Q: The target is a VOC domain-containing protein from Actinomycetes.

Target sequence: MAVTAMLSHVGVCVSDLAASKLFYSRVFGFEETYSRRVGNDFARLMQRPSLDVEVCVLTLGRQRIELVHHYSPDPVVEPVRATNTIGYTHVAIYVPDVAATAALAEHHGGRVLWETHTELDVAGEHREYLYVMDPDSVRIELIRGLPLG

Starting minibinder: GTSPEEDEKNNAVIAAIIQEMRGLGFTKAADPIQIVADVFKELREEGDNAVAKFLAEFKLAEYKRKLAKASPSQKKGVELTIKIIKIMLRMAS

This is the structural model for those sequences.
């Protein structure tokens, strides 16, 4: 195979690193596999004159989420955007039970968008979908069903 | 709701019903409700009765719809699942 590119991770900027670690680990079973406090060596990459951040890589199987918490400059909070806003929209996670996972998310500081609960038959299989938000309103699509494709 | 001692007894009853379901060949029904029961137990142990109650209520509504559509071969497994959920609701009420 000639293709050498590989998706490494999705980055998520968070307001409280400990809370977010707990959320992803308890709700989905992610495990912390790497963390580092980084400073000005990465300031250019982040387009800043100076930088003080902590990064934490959470791993589930072969998938990785990188949590980034900014000590400096201060994190910026923006309003939650509509799903038809151009750009990144959500991450999707297959789960064994949507309602049970959503209950864990609610308990661990997330928010469940119960009004988005959707059940469909796709390719002869009953599938279930629901949006939840992480503690910083990052949109997560919960899916029950066999992977498509 | 129920006390921690009552929860222990009720969780044992739930486990016994799930074991009965597997023994009767209803593994497709037993596996999903085992997941729900495990999460319900965790929520109760961590003191989040409101969320535990909501989970049980949501699943009861789901399984009542499933019972209405169940084939003859599915009916017993769905009925046993509803029995489990009703125990969970009594624990969280």
């Amino acid at each position: 195979m000639a293709v050498t590119a590989m998706l490494s991770h999705v980055g998520v900027c968070v307001s409280d690193l400990a809370a977010s670690k707990l959320f992803y680990s308890r709700v989905f079973g992610f495990e912390e596999t790497y963390s580092r406090r980084v400073g000005n060596d990465f300031a250019r990459l982040m387009q800043r004159p100076s930088l003080d951040v902590e990064v934490c890589v959470l791993t589930l199987g072969r998938q990785r989420i990188e949590l980034v918490h900014h000590y400096s400059p201060d994190p910026v909070v923006e309003p939650v955007r509509a799903t038809n806003t151009i750009g990144y929209t959500h991450v999707a996670i297959y789960v064994p039970d949507v309602a049970a996972t959503a209950a864990l998310a609610e308990h661990h500081g997330g928010r469940v968008l119960w009004e988005t609960h959707t059940e469909l038959d796709v390719a002869g299989e009953h599938r279930e979908y629901l949006y939840v938000m992480d503690p910083d309103s990052v949109r997560i699509e919960l899916i029950r069903g066999l992977p498509l494709g | 709701g129920t006390s921690p001692e009552e929860d222990e007894k009720n969780n044992a009853v739930i486990a016994a019903i799930i074991q009965e379901m597997r023994g009767l060949g209803f593994t497709k029904a037993a596996d999903p409700i085992q997941i729900v029961a495990d999460v319900f137990k965790e929520l109760r142990e961590e003191g989040d009765n409101a969320v535990a109650k909501f989970l049980a209520e949501f699943k009861l509504a789901e399984y009542k719809r499933k019972l209405a559509k169940a084939s003859p071969s599915q009916k017993k497994g769905v009925e046993l699942t509803i029995k489990i959920i009703k125990i969970m609701l009594r624990m969280a009420s």

A: All structures and binding effects described here are predicted by a model, not measured in a laboratory.

Q: The first round is F54L. In the binder's third helix, F54 rests against target W114. What does leucine do?

A: It is predicted to be neutral, so the parent stays. L54 has no lasting contact with the target, which suggests that the phenylalanine's packing adds little.

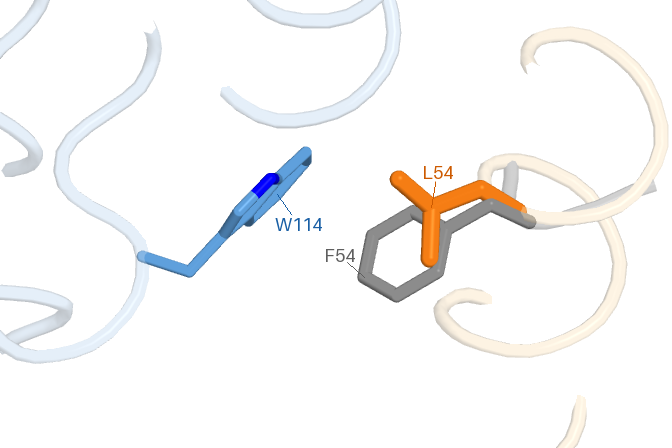
F54L beside target W114, with the old side chain gray, the new one orange and target residues blue. Here and below, any dashes link polar atoms that lie close in one sampled model; only those that persist from model to model count as bonds in the text.

Q: What about R65Q? That arginine, further along the helix, forms a salt bridge with target E119.

A: Predicted binding is greatly reduced, and the change is dropped. The model cannot place this binder with confidence. Glutamine is uncharged, so losing the bridge is the likely cause.

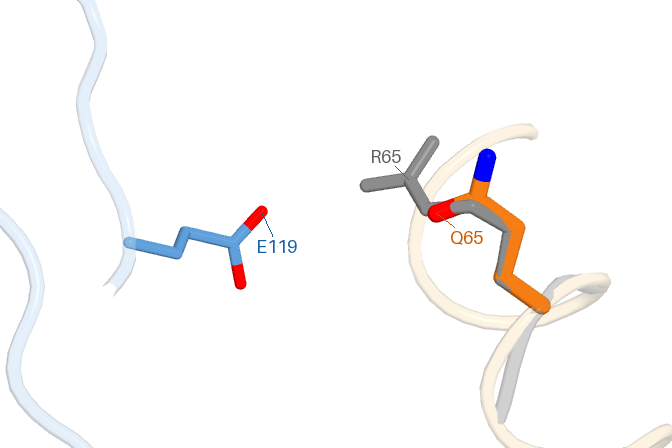
R65Q laid onto the parent's pose, near target E119.

Q: F54H returns to the phenylalanine against target W114. How does it fare?

A: It outperforms the parent in silico and takes its place. Unlike leucine, histidine stays against W114. A flat ring may suit the tryptophan, though the contacts do not explain why histidine beats phenylalanine.

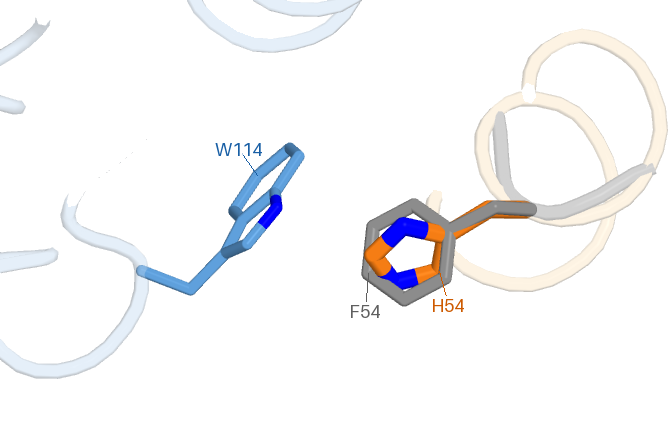
F54H beside target W114.

Q: Next come E20R, E42S and F58R together. E20, in the first helix, has no stable contact; E42, in the second, grazes target L104 and H108; F58, in the third, lies against target A99, W114 and H117.

A: Predicted binding is essentially unchanged, and the parent is kept. R20 and S42 do not engage the target, while R58 retains only W114. Arginine's long side chain may partly replace the ring, but the changes could also offset one another.

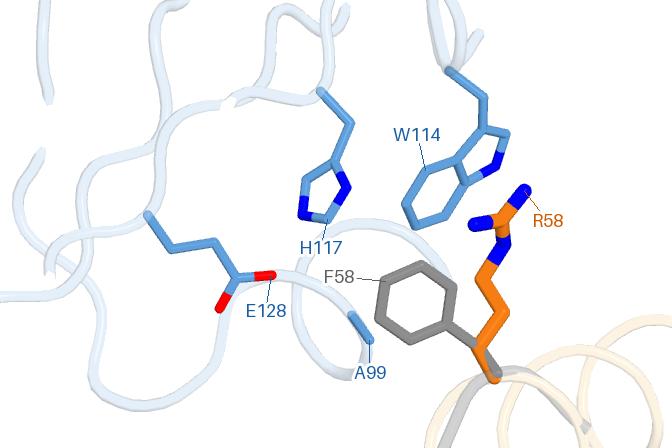
F58R with target A99, W114, H117 and E128.

Q: And V39M? This second-helix valine sits against target A100 and L104.

A: The predicted effect is strongly negative, so valine stays. Methionine keeps the same partners, and binder E42 and L43 now pack against L104. The contacts alone do not explain the decline; perhaps the longer, more flexible chain fits less well.

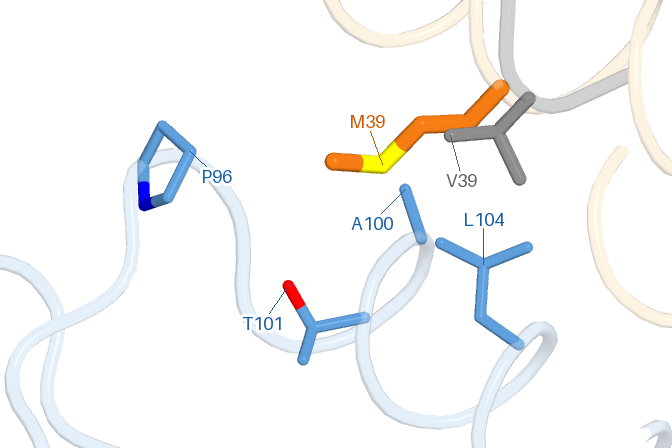
V39M with target P96, A100, T101 and L104.

Q: V39G removes that same side chain from target A100 and L104. What follows?

A: It underperforms badly in silico and is discarded. Binder E42 and L43 again settle against L104, but G39 loses touch with the target. Taken with methionine, this suggests a site suited to valine's size. Glycine may also loosen the helix.

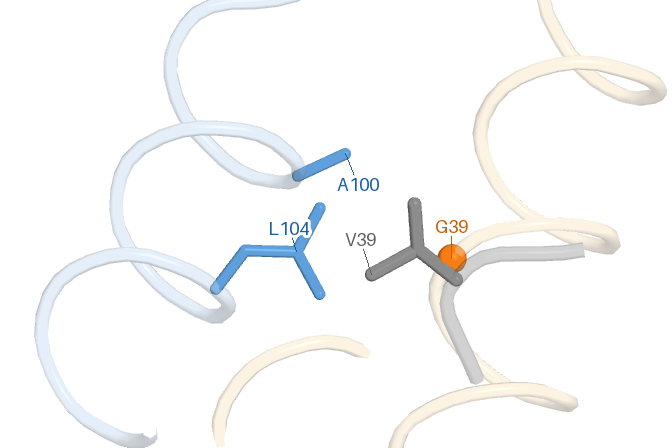
V39G with target A100 and L104.

Q: What about L55G, where the third-helix leucine covers A99, A100 and A103 on a target helix?

A: It is predicted to be highly deleterious, and leucine is retained. Glycine holds none of that packing. Alanines offer only methyl groups, so the binder probably has to supply the hydrophobic bulk.

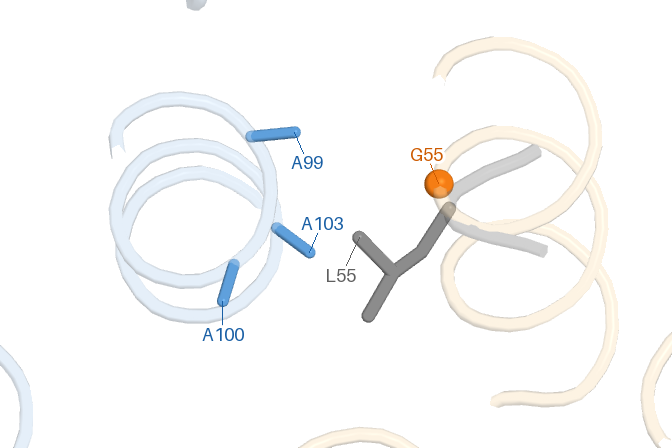
L55G with target A99, A100 and A103.

Q: The next round is V36Y, in the second helix. The valine only brushes target D97.

A: The variant is far inferior by the score and is set aside. Tyrosine makes just glancing contact with target D97 and A100. Its ring may be hard to accommodate, but the contacts give no clear cause.

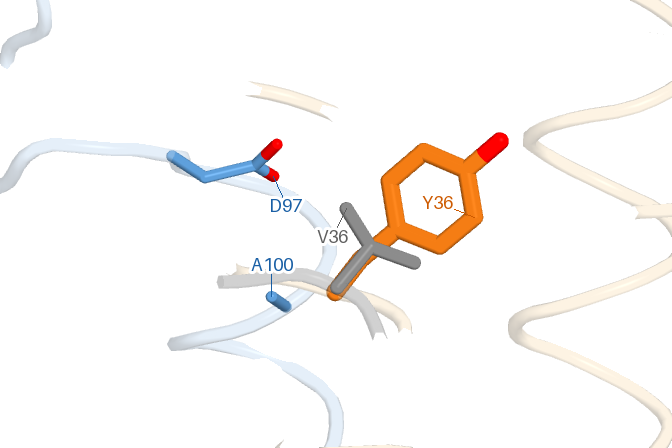
V36Y with target D97 and A100.

Q: How about E42K, D48E and R65N? E42 skims target L104 and H108, the loop residue D48 packs and hydrogen-bonds with target H107, and R65 pairs with target E119.

A: Predicted binding is sharply reduced, and none is kept. E48 preserves the interactions with H107 and K42 still grazes L104, but N65 loses the bridge. That echoes R65Q and points to position 65, although the other changes may contribute.

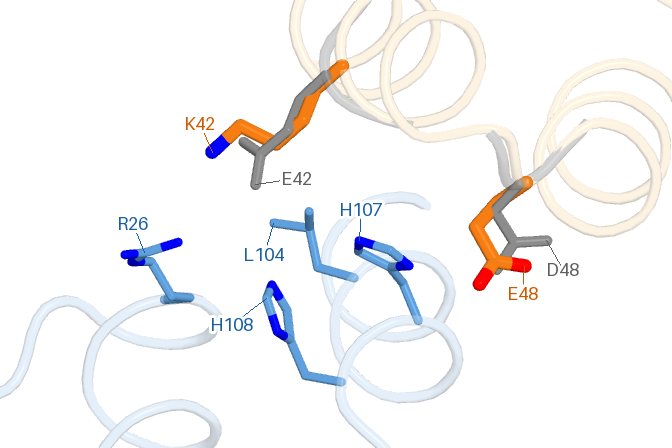
D48E and E42K with target R26, L104, H107 and H108.

Q: Now E42K comes with L43P and D48W. E42 lightly touches target L104 and H108, its helix neighbor L43 rests on target A103 and H107, and D48 hydrogen-bonds to H107.

A: The predicted effect is very negative, so the parent stands. No reliable binding arrangement emerges. Proline may disrupt the second helix, and tryptophan cannot mimic aspartate's small carboxylate, but the blame cannot be assigned to one change.

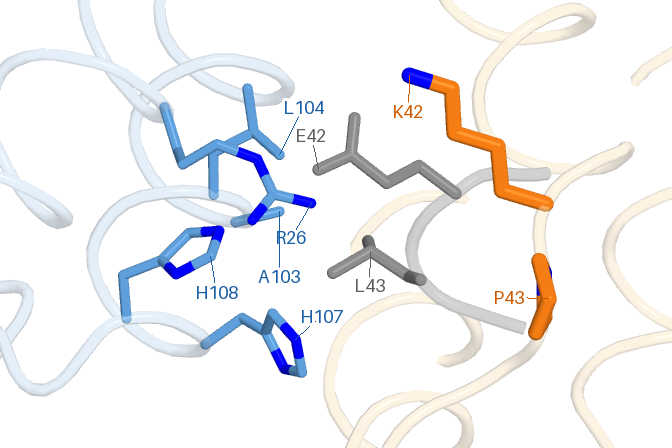
E42K and L43P laid onto the parent's pose, with target R26, A103, L104, H107 and H108.

Q: What does L55V do at the leucine facing target A99, A100 and A103?

A: It underperforms by a wide margin in silico and is not adopted. Valine reaches A99 and A103 but misses A100. Like glycine, it is shorter than leucine and less favorable in a helix, so hydrophobic character alone seems insufficient.

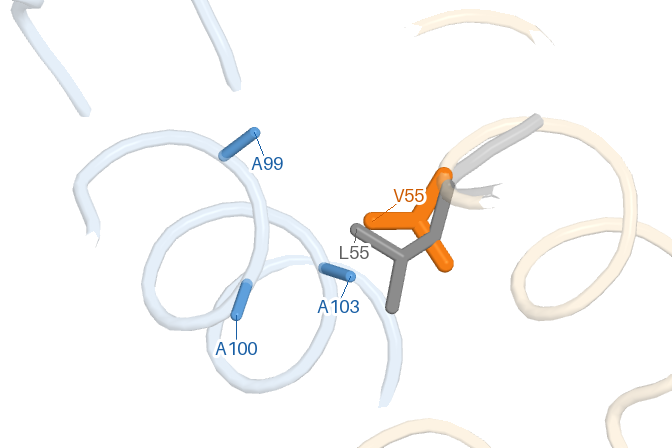
L55V with target A99, A100 and A103.

Q: Then there are L43M, H54F and F58L. L43 meets target A103 and H107, H54 meets target W114, and F58 spans target A99, W114 and H117.

A: The set is much inferior by the score and is dropped. M43 keeps only H107, while F54 and L58 both touch just W114. Thinner packing and the reversal of the favorable F54H plausibly both matter.

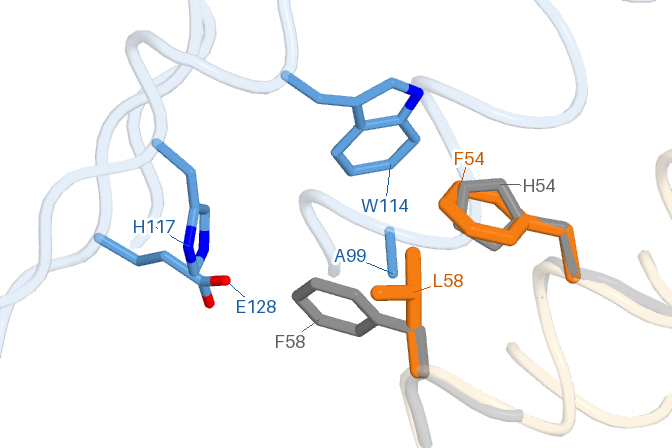
F58L and H54F with target A99, W114, H117 and E128.

Q: What of V39I, E42K and L43M, all in the second helix? On the target, V39 contacts A100 and L104, E42 brushes L104 and H108, and L43 contacts A103 and H107.

A: Together they are predicted to be strongly deleterious, leaving the parent in place. The binder shifts, none of the new residues holds a contact, and binder L55 loses target A100. This helix face probably helps seat the binder, though no single change is isolated.

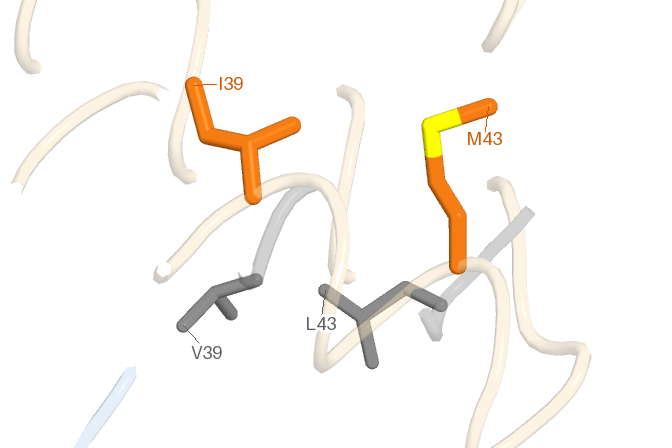
V39I and L43M with the parent laid onto the new pose, and no target residue near enough to draw.

Q: Another round combines P32Q, E42L and V51I. P32, in the second helix, has no regular partner; E42 grazes target L104 and H108; V51, in the third, sits against target A103 and E106.

A: Predicted binding is improved, and this becomes the parent. I51 keeps valine's partners and adds target H107, while binder E46 stops packing against that histidine. L42 lightly touches target L104 and H107, and Q32 has no lasting contact. Isoleucine's extra reach may help, as might removing a helix proline, but the credit belongs to the set.

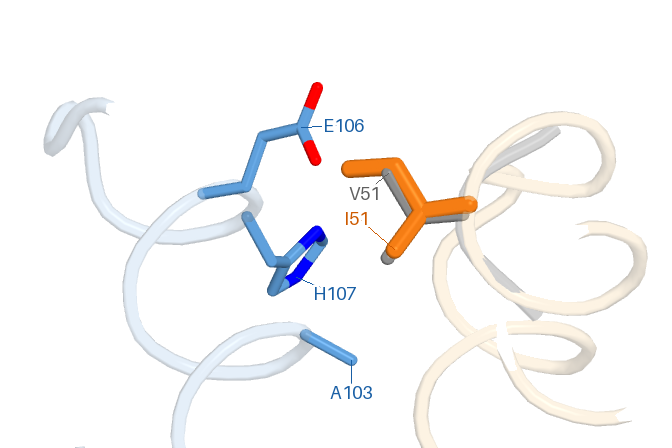
V51I with target A103, E106 and H107.

Q: And V36R, at the valine that brushes target D97?

A: Predicted binding is greatly reduced, so valine remains. R36 forms a salt bridge with D97, but binder K59 loses its own bridge to that residue. Binder Q32 gains a hydrogen bond to the backbone of target P96, and binder E62 comes near the like-charged target E119. The new bridge seems merely to replace an old one while repulsion grows. Given V36Y, bulk here may itself be the problem.

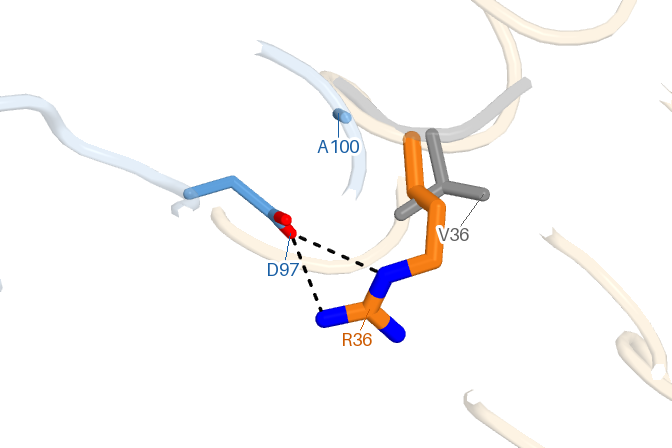
V36R with target D97 and A100.

Q: Which design is best overall?

A: The one carrying P32Q, E42L, V51I and F54H. It is far superior to the start by the score, and its interface is predicted with confidence.

Final sequence: GTSPEEDEKNNAVIAAIIQEMRGLGFTKAADQIQIVADVFKLLREEGDNAIAKHLAEFKLAEYKRKLAKASPSQKKGVELTIKIIKIMLRMAS

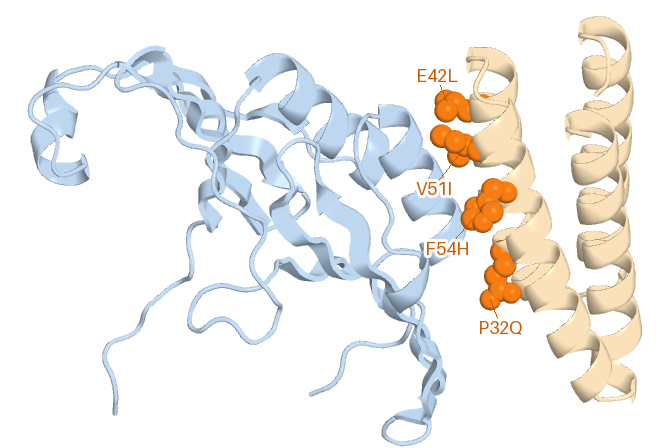
The final complex, with the target pale blue, the binder pale orange and side chains that differ from the start as orange spheres.

Q: What does this target want from a binder?

A: The predictions favor closely fitted hydrophobic side chains over target A99, A100, A103 and L104: valine at binder position 39 and leucine at 55, supported by I51 and F58. At 54, histidine is preferred against target W114. Binder I35 covers target P96, while binder L43 and I51 pack around target H107, which hydrogen-bonds with binder E46 and D48.

They also favor positive charges opposite the target's acids, with binder R65 facing E119 and, on less direct evidence, binder K59 facing D97. They disfavor shortening L55, replacing V39 with a longer or smaller residue, putting a large side chain at 36, removing the charge at 65 and, probably, placing proline at 43.